# Side-chain swaps in a minibinder against a bacterial GrpB family protein

The starting design was a 65-residue helical minibinder modelled against a bacterial GrpB family protein. All structures and binding outcomes described here were computed, and none was measured.

Target sequence: MSRHNYAGRKYEVVAYDPEWPKLFELEASRLRLTFGEDALMIEHIGSTSVPGLDSKPTVDILITVKDIATVESHVLDMESIGYKHLGEYVKPGTHLFVKERPDNADRLFNVHVFPSDHPHVQDMLKLRDYFRTHPEEVTKYMNLKRELFEKYPDDYGQYRRFKDEYMEELKKRII

Starting binder sequence: MSEYTFRDLLWVLDLLEQAEGRSFVDNLDGDDPDFEGLVERIEDSMERRGLDDADLERLVEEVRR

Co-folded model of the target and the binder:
Amino acid sequence: MSRHNYAGRKYEVVAYDPEWPKLFELEASRLRLTFGEDALMIEHIGSTSVPGLDSKPTVDILITVKDIATVESHVLDMESIGYKHLGEYVKPGTHLFVKERPDNADRLFNVHVFPSDHPHVQDMLKLRDYFRTHPEEVTKYMNLKRELFEKYPDDYGQYRRFKDEYMEELKKRII
Amino acid sequence: MSEYTFRDLLWVLDLLEQAEGRSFVDNLDGDDPDFEGLVERIEDSMERRGLDDADLERLVEEVRR
């Protein structure tokens, strides 16, 4: 297993773990209690939501809310269950919460809170659902990542750029 | 880009991605950016679109309003 720093971040890819959906379900129950009626959807997203897709072992969770301003009222409760609130860290008008693994600083959960009417909510779900139903695409993407990692082991920027181009081309076909 | 804040770059990247119909945050393995990652993505967009430093300054002014 190889690790690369990109702007100080270590990177790890592991085989798909069928425990990831179980971790999601357990944490989603806690998140439902925390956000209460404000949580309109709680969805498993990202690579760990796609069976057979090797990825970082970080579980990404999407919560949609009617009014993004209400997120501030949940920050203390989220902190009480182990999250750090990063705010608008990924995309304007959205919030990120992160929970680290208990024995190291690697992320166990990323919780992305979006307004329910944000234009990219459905795009994330469509991409997930496409990969869930197209194992040939999962294989193609995994082969691409492996080839890029071998070709650019010390140049994460080029690895990322080619990986992003694949995803943008794919999204043009399915979104 | 040392004169721009993380928030400036995050919001500039959002404008650039909207114009191109792209979004790295929607990707399955999309890493959330740090400062250097935002810079790289902005530079990539500028290169794709033929934008220069003066264009970047205008975009930063726009998001600061």
């Amino acid at each position: 297993m190889s690790r690369h720093n990109y702007a100080g971040r270590k990177y790890e890819v592991v085989a798909y773990d069928p425990e990831w959906p179980k971790l999601f379900e357990l944490e989603a129950s806690r998140l439902r209690l925390t956000f209460g009626e404000d949580a309109l959807m709680i969805e498993h997203i990202g690579s760990t939501s796609v069976p057979g897709l090797d990825s970082k072992p970080t579980v990404d969770i999407l919560i949609t809310v009617k009014d993004i301003a209400t997120v501030e009222s949940h920050v203390l409760d989220m902190e009480s269950i182990g999250y750090k609130h990063l705010g608008e860290y990924v995309k304007p008008g959205t919030h990120l919460f992160v929970k680290e693994r208990p024995d190291n600083a690697d992320r166990l959960f990323n919780v992305h809170v979006f307004p329910s009417d944000h234009p990219h909510v459905q795009d994330m779900l469509k991409l997930r659902d496409y990969f869930r139903t197209h194992p040939e695409e999962v294989t193609k993407y995994m082969n691409l990542k492996r080839e890029l990692f071998e070709k650019y082991p010390d140049d994460y920027g080029q690895y990322r750029r080619f990986k992003d181009e694949y995803m943008e081309e794919l999204k043009k076909r399915i979104i | 880009m040392s004169e721009y804040t993380f928030r400036d770059l995050l919001w500039v990247l959002d404008l650039l991605e909207q114009a191109e119909g792209r979004s790295f945050v929607d990707n399955l393995d999309g890493d959330d950016p740090d400062f250097e990652g935002l810079v790289e993505r902005i530079e990539d967009s500028m290169e794709r679109r033929g934008l220069d430093d003066a264009d970047l300054e205008r975009l930063v002014e726009e998001v600061r309003r």

The binder's first helix lay along the target's Y89–P92 loop. A long binder loop followed, placing L28 in a pocket lined by target G46, S47, L127, F131 and M167. Acidic residues on the second helix faced target R160 and R161. Below, residues belong to the binder unless assigned to the target.

## Design 1: D26N

D26 rested against target H120 and M124, close to the like-charged target D123. With asparagine there, the modelled interface deteriorated sharply, and no reliable binding mode emerged. Removing the charge was evidently not enough, perhaps because the amide remained polar beside a methionine.

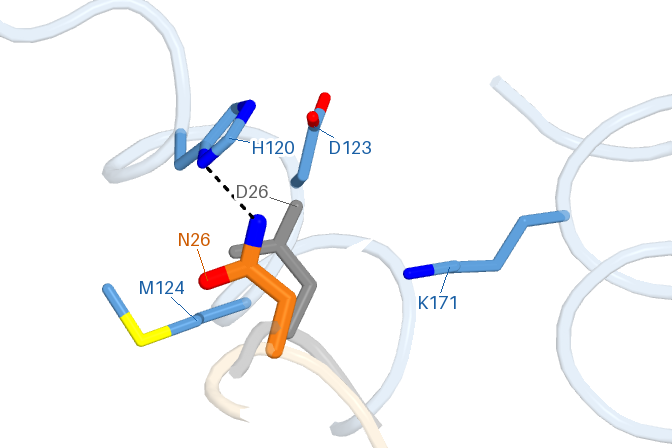
D26N beside target H120, D123 and M124, with the old side chain gray, the new one orange and target residues blue. Each close-up shows one of several predicted models, with close polar atoms joined by dashes; only those that persist from model to model count as bonds in the text.

## Design 2: D26L

The same aspartate, next to target H120, D123 and M124, became leucine. This swap was predicted to be helpful and was carried forward. L26 kept the contacts with target H120 and M124 and reached target F114, while R7 gained a salt bridge to target E88. Given the asparagine result, nonpolar character probably mattered more than loss of charge alone.

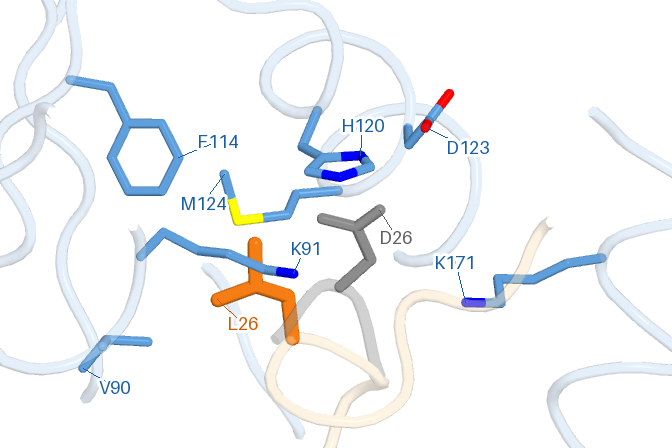
D26L with target F114, H120, D123 and M124.

## Design 3: R22I/E40R

R22 formed a salt bridge with target E165 and touched target E168, whereas E40 had no stable partner in the best design so far. The pair was predicted to be highly damaging, leaving the binder's placement uncertain. The lost salt bridge or an added positive charge near the target's arginines could have been responsible.

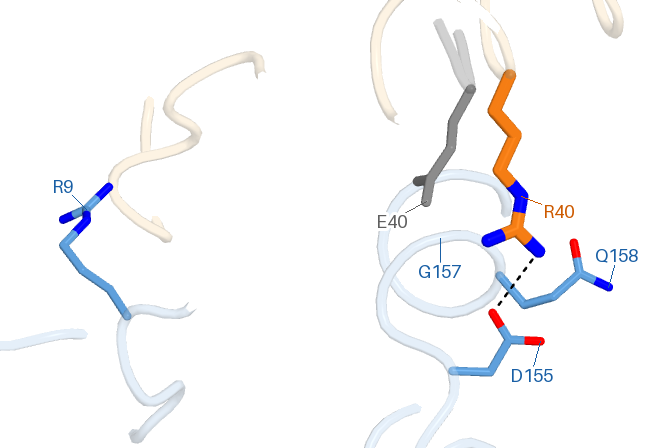
E40R with target R9, D155, G157 and Q158.

## Design 4: E36D

E36, in the second helix, made no lasting contact with the target. Shortening it to aspartate was predicted to be harmless but brought no gain, so it was not kept. D36 also lacked a partner, consistent with a conservative change outside the contact surface.

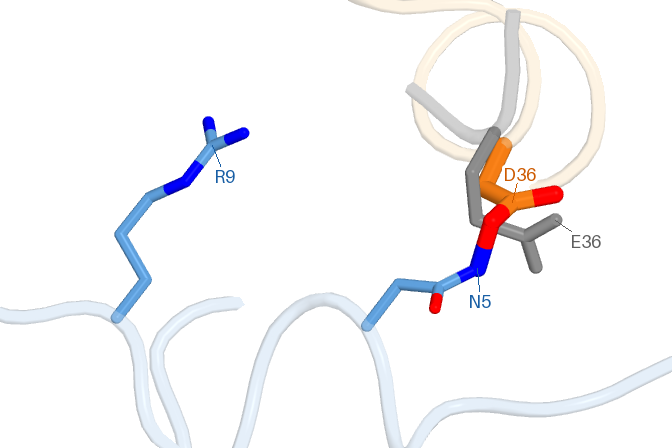
E36D near target N5 and R9.

## Design 5: E17K/S23N

E17 formed a salt bridge with target K91, and the backbone of S23 hydrogen-bonded to target E168 and K171. The modelled interface deteriorated severely, with no dependable pose. A lysine facing target K91 would be expected to replace attraction with repulsion, although S23N may also have disturbed the loop.

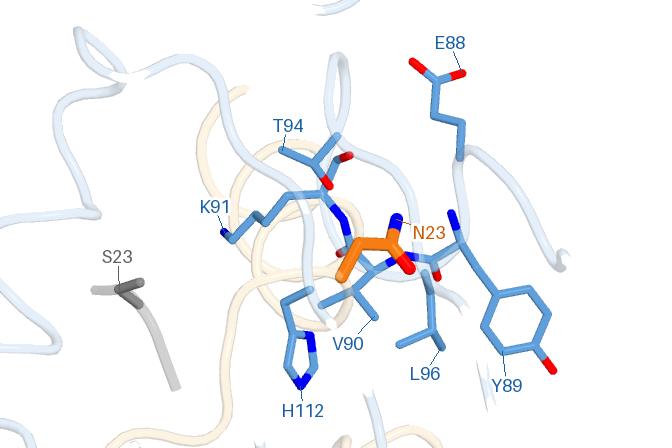
S23N, overlaid on the earlier design's pose, with target Y89, V90, K91 and H112.

## Design 6: F6R

F6, in the first helix, lay against target Y89. Arginine was predicted to be advantageous, and this became the best design so far. R6 preserved that contact and added a hydrogen bond to the backbone of target Y89. Its long stem and polar tip probably suited a site offering both a ring and an exposed backbone.

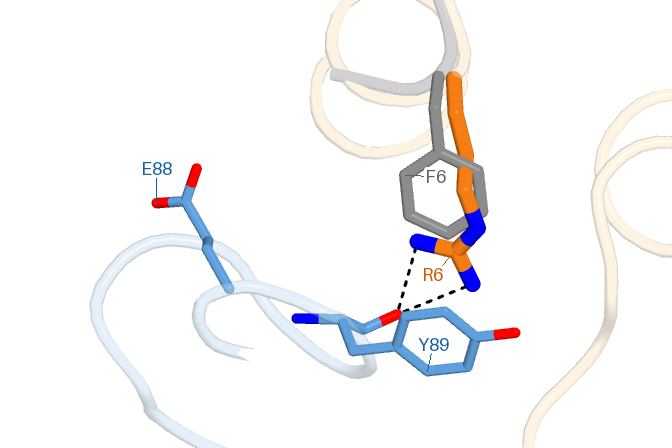
F6R with target E88 and Y89.

## Design 7: L28G/D29Y

L28 filled the pocket around target L127, F131 and M167 and shared a backbone hydrogen bond with target S47. D29 hydrogen-bonded to target Y141 and formed salt bridges with target K145 and K163. Together the swaps were predicted to be harmful. The binder shifted, G28 only grazed target S47, and Y29 took over the pocket. The tyrosine apparently could not compensate for losing both the leucine and the aspartate's polar links.

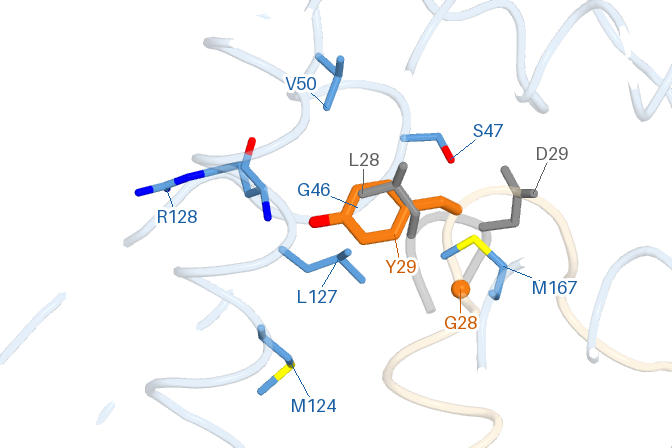
L28G/D29Y with target G46, S47, L127 and M167.

## Design 8: W11R

W11 touched target E88 and P92 and donated a hydrogen bond to the glutamate. Arginine was predicted to be tolerated, without benefit, and was not retained. R11 formed a salt bridge with target E88, but E17 lost its bridge to target K91. The gains and losses may have roughly cancelled.

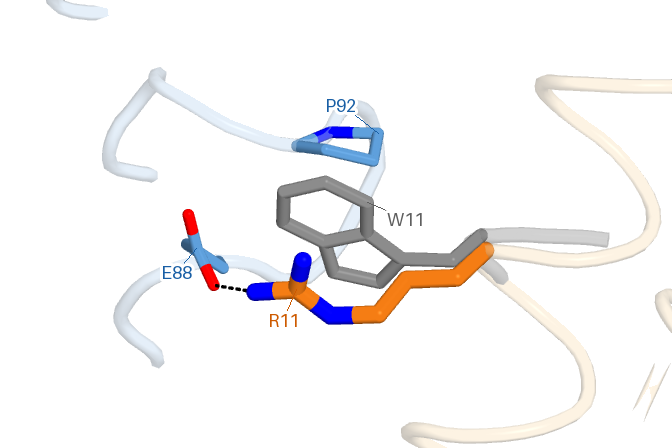
W11R with target E88 and P92.

## Design 9: W11K

The same tryptophan, against target E88 and P92, was swapped for lysine. The modelled interface was about as good as before, and W11 stayed. K11 merely brushed target P92, and L10 lost contact with target E88. Both results at position 11 suggested that the indole contributed little that was essential.

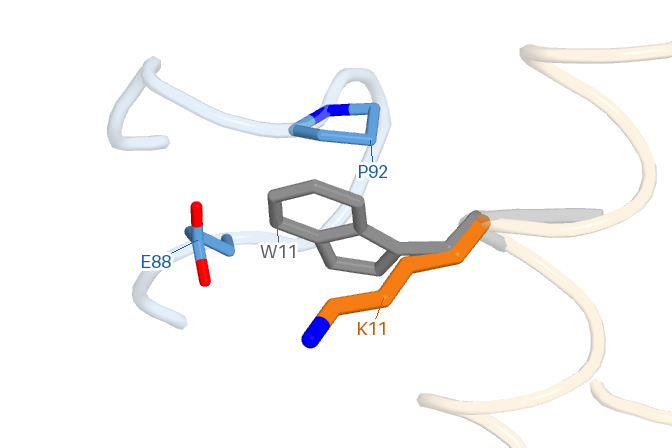
W11K with target E88 and P92.

## Design 10: R41Y/A54E

R41 lay against the like-charged target R160, and A54, in the third helix, had no regular target contact. The modelled interface improved, and both swaps were carried forward. Y41 still touched target R160 and hydrogen-bonded to target D164, while E54 remained unengaged. Elsewhere, D31 and D32 gained links to target Y6 and R9, respectively. Relief of charge repulsion at position 41 was a plausible cause, though neither swap was tested alone.

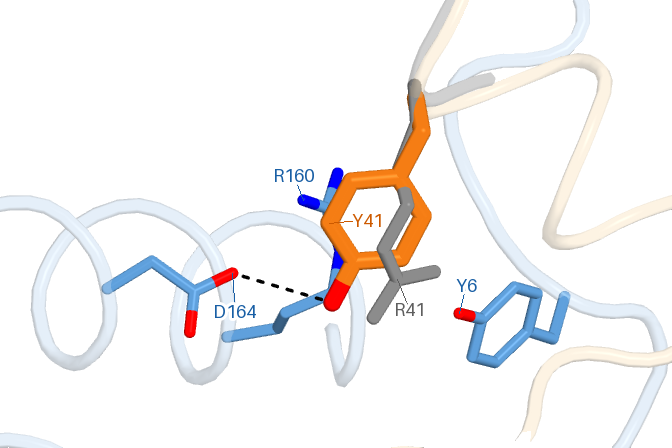
R41Y with target Y6, R160 and D164.

## Design 11: R6L/P33R

R6 touched target Y89 and bonded to its backbone, while P33 sat against target Y6. This combination was predicted to be very harmful, and no trustworthy complex was obtained. Leucine could not supply the side-chain hydrogen bond, and replacing proline may have loosened the loop while adding positive charge near target R9.

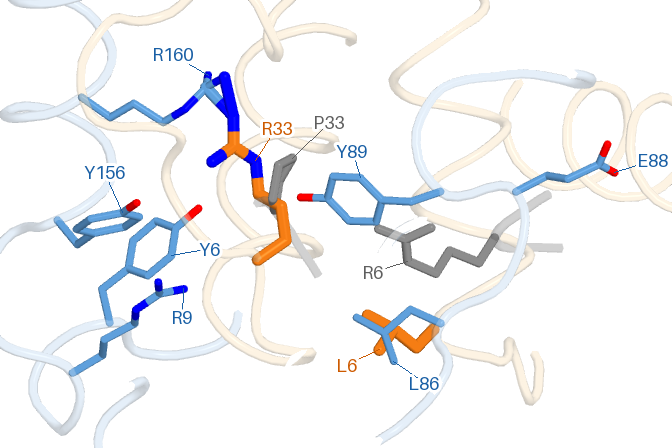
R6L/P33R with target Y6, R9, Y89 and R160.

## Design 12: R6F/D14E

R6, hydrogen-bonded to the backbone of target Y89, reverted to phenylalanine. D14, which formed a salt bridge with target K91 and touched target P92, became glutamate. The modelled interface deteriorated greatly, and the binder's position became unreliable. Earlier designs had docked with F6, so its return seemed an incomplete explanation; the longer acid may also have fitted poorly.

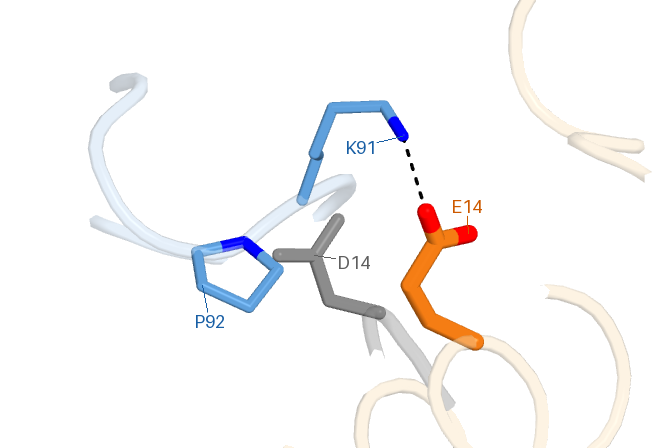
D14E with target K91 and P92.

## Design 13: D14N/L26A

D14 paired with target K91 beside target P92, and L26 contacted target F114 and M124. The two swaps were jointly predicted to be advantageous and were kept. N14 hydrogen-bonded to target K91 and still touched target P92, while A26 rested on target H120. V25 now reached target F114, and N27 bonded to target E168. A smaller, still nonpolar residue at 26 may have let the loop settle differently, but the contributions were not separated.

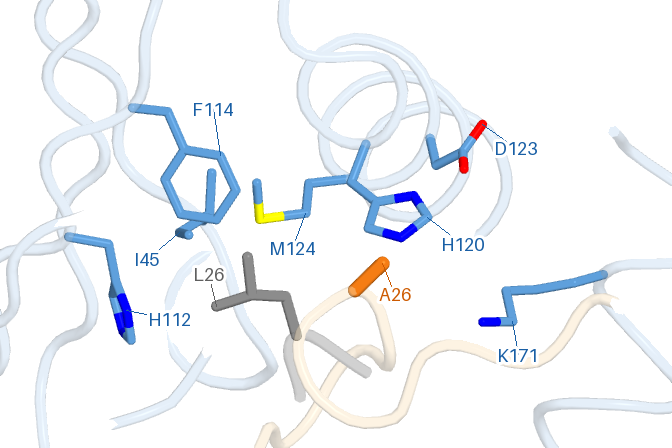
L26A with target F114, H120 and M124.

## Design 14: E17T/V25T

E17 made its salt bridge with target K91, and V25 nestled against target V90, K91 and F114. The predicted effect was strongly damaging. The binder shifted, T17 had no lasting partner, and T25 hydrogen-bonded to target K91 but lost target F114. That bond probably failed to replace a charge pair and a hydrophobic contact.

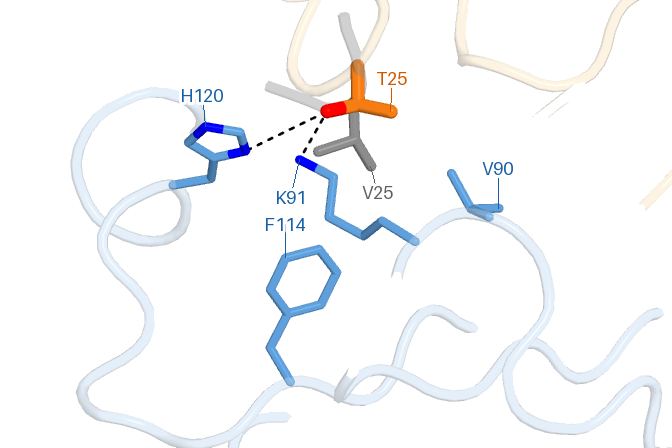
V25T with target V90, K91 and F114.

## Design 15: L10I/F24M

L10 spanned target E88 through P92, and F24 touched target V90. Making both swaps was predicted to be markedly harmful. I10 lost target E88, M24 moved to target D164 and E168, and D31 lost its links to target Y6 and R9. Both swaps preserved hydrophobicity, so side-chain shape was probably important at one or both positions.

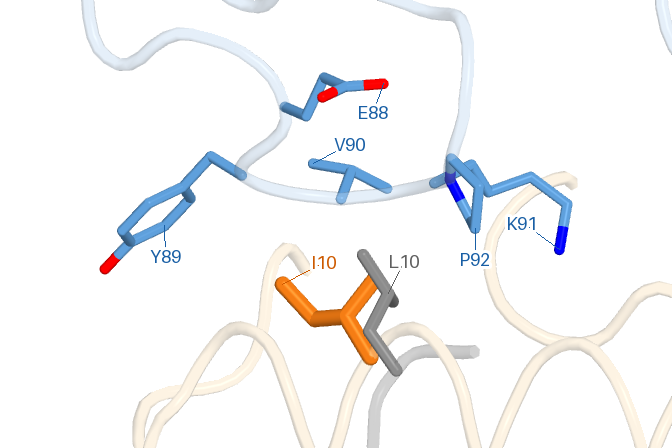
L10I along target E88, Y89, V90, K91 and P92.

## Design 16: V25S/D31E

V25 contacted target V90, K91 and F114. D31 hydrogen-bonded to target Y6 and Y156 and paired with target R9. With these swaps the modelled interface deteriorated substantially. S25 made only a hydrogen bond to target K91, and E31 turned to target K56 and K163. The new polar links apparently did not make up for the valine's hydrophobic contacts and the shorter acid's network.

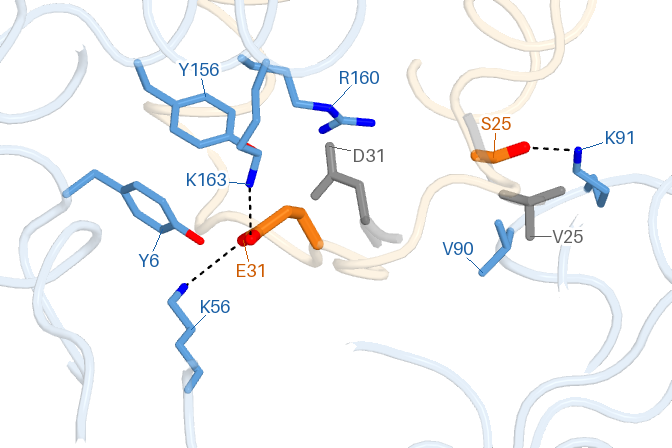
V25S/D31E with target Y6, K56, V90, K91, Y156 and K163.

## Design 17: R22K/N27Q

R22 paired with target E165 and touched target E168, while N27 lay on target M167 and hydrogen-bonded to target E168 and K171. The swaps were predicted to be severely damaging. In a shifted pose, K22 touched target E168 but lacked the salt bridge, and Q27 lay against target H112. Reach and hydrogen-bond geometry probably mattered, since charge and polarity were unchanged.

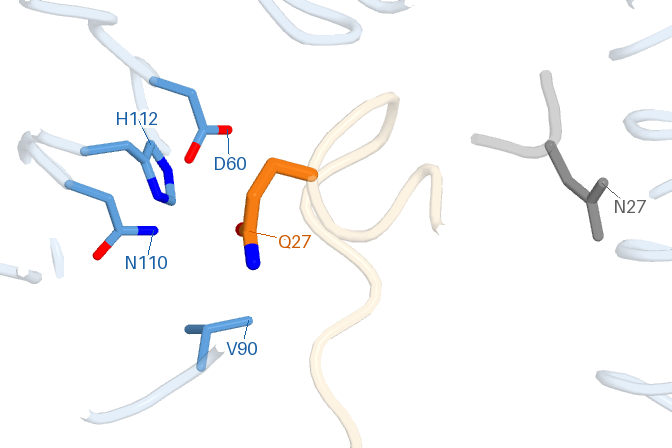
N27Q, with the old binder overlaid on the new pose, near target V90, N110 and H112.

## Design 18: G21W/P33F

G21 made only marginal contact with target E168, and P33 rested on target Y6. Two aromatic residues were predicted to be extremely harmful, and no credible binding mode was found. Glycine permits unusual backbone angles and proline restricts them, so either swap could have distorted the loop.

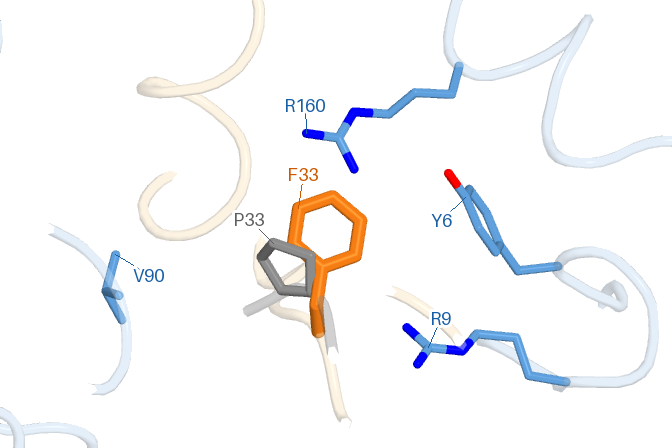
P33F with target Y6, R9, V90 and R160.

## The final design and what the target favors

Design 13 was the best overall, carrying F6R/D14N/D26A/R41Y/A54E relative to the start. Its interface was modelled with confidence and was predicted to be far better than the original.

Final binder sequence: MSEYTRRDLLWVLNLLEQAEGRSFVANLDGDDPDFEGLVEYIEDSMERRGLDDEDLERLVEEVRR

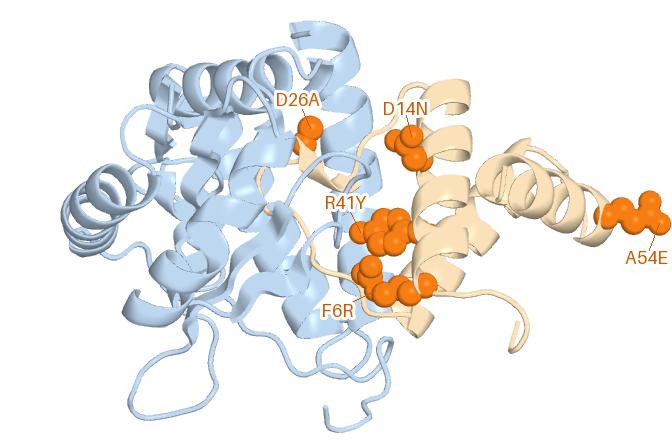
The final complex, with the target pale blue, the binder pale orange and side chains differing from the start as orange spheres.

The predictions favored a binder loop that placed leucine at 28 in the pocket formed by target L127, F131 and M167. Around it, they favored aspartate at 29 for target Y141 and K145, and at 31 for target Y6, R9 and Y156. N27 and R22 served target E168, K171 and E165. Position 25 appeared to need a hydrophobic side chain against target V90 and F114, and position 26 a nonpolar one beside target H120.

Along the target's E88–P92 loop, the predictions favored arginine at 6 and leucine at 10, with asparagine at 14 and glutamate at 17 engaging target K91. Position 11 accepted tryptophan, arginine or lysine. Facing target R160 and R161, the favored design had acids at 40 and 44 and a neutral tyrosine at 41.

The predictions argued against polar residues at 25 and 26, positive charges facing the target's basic patches, and bulky replacements for G21 and P33. Even conservative swaps within the loop accompanied large predicted losses. Most of these preferences came from paired swaps, so the evidence for individual residues was firmest at positions 6, 11 and 26.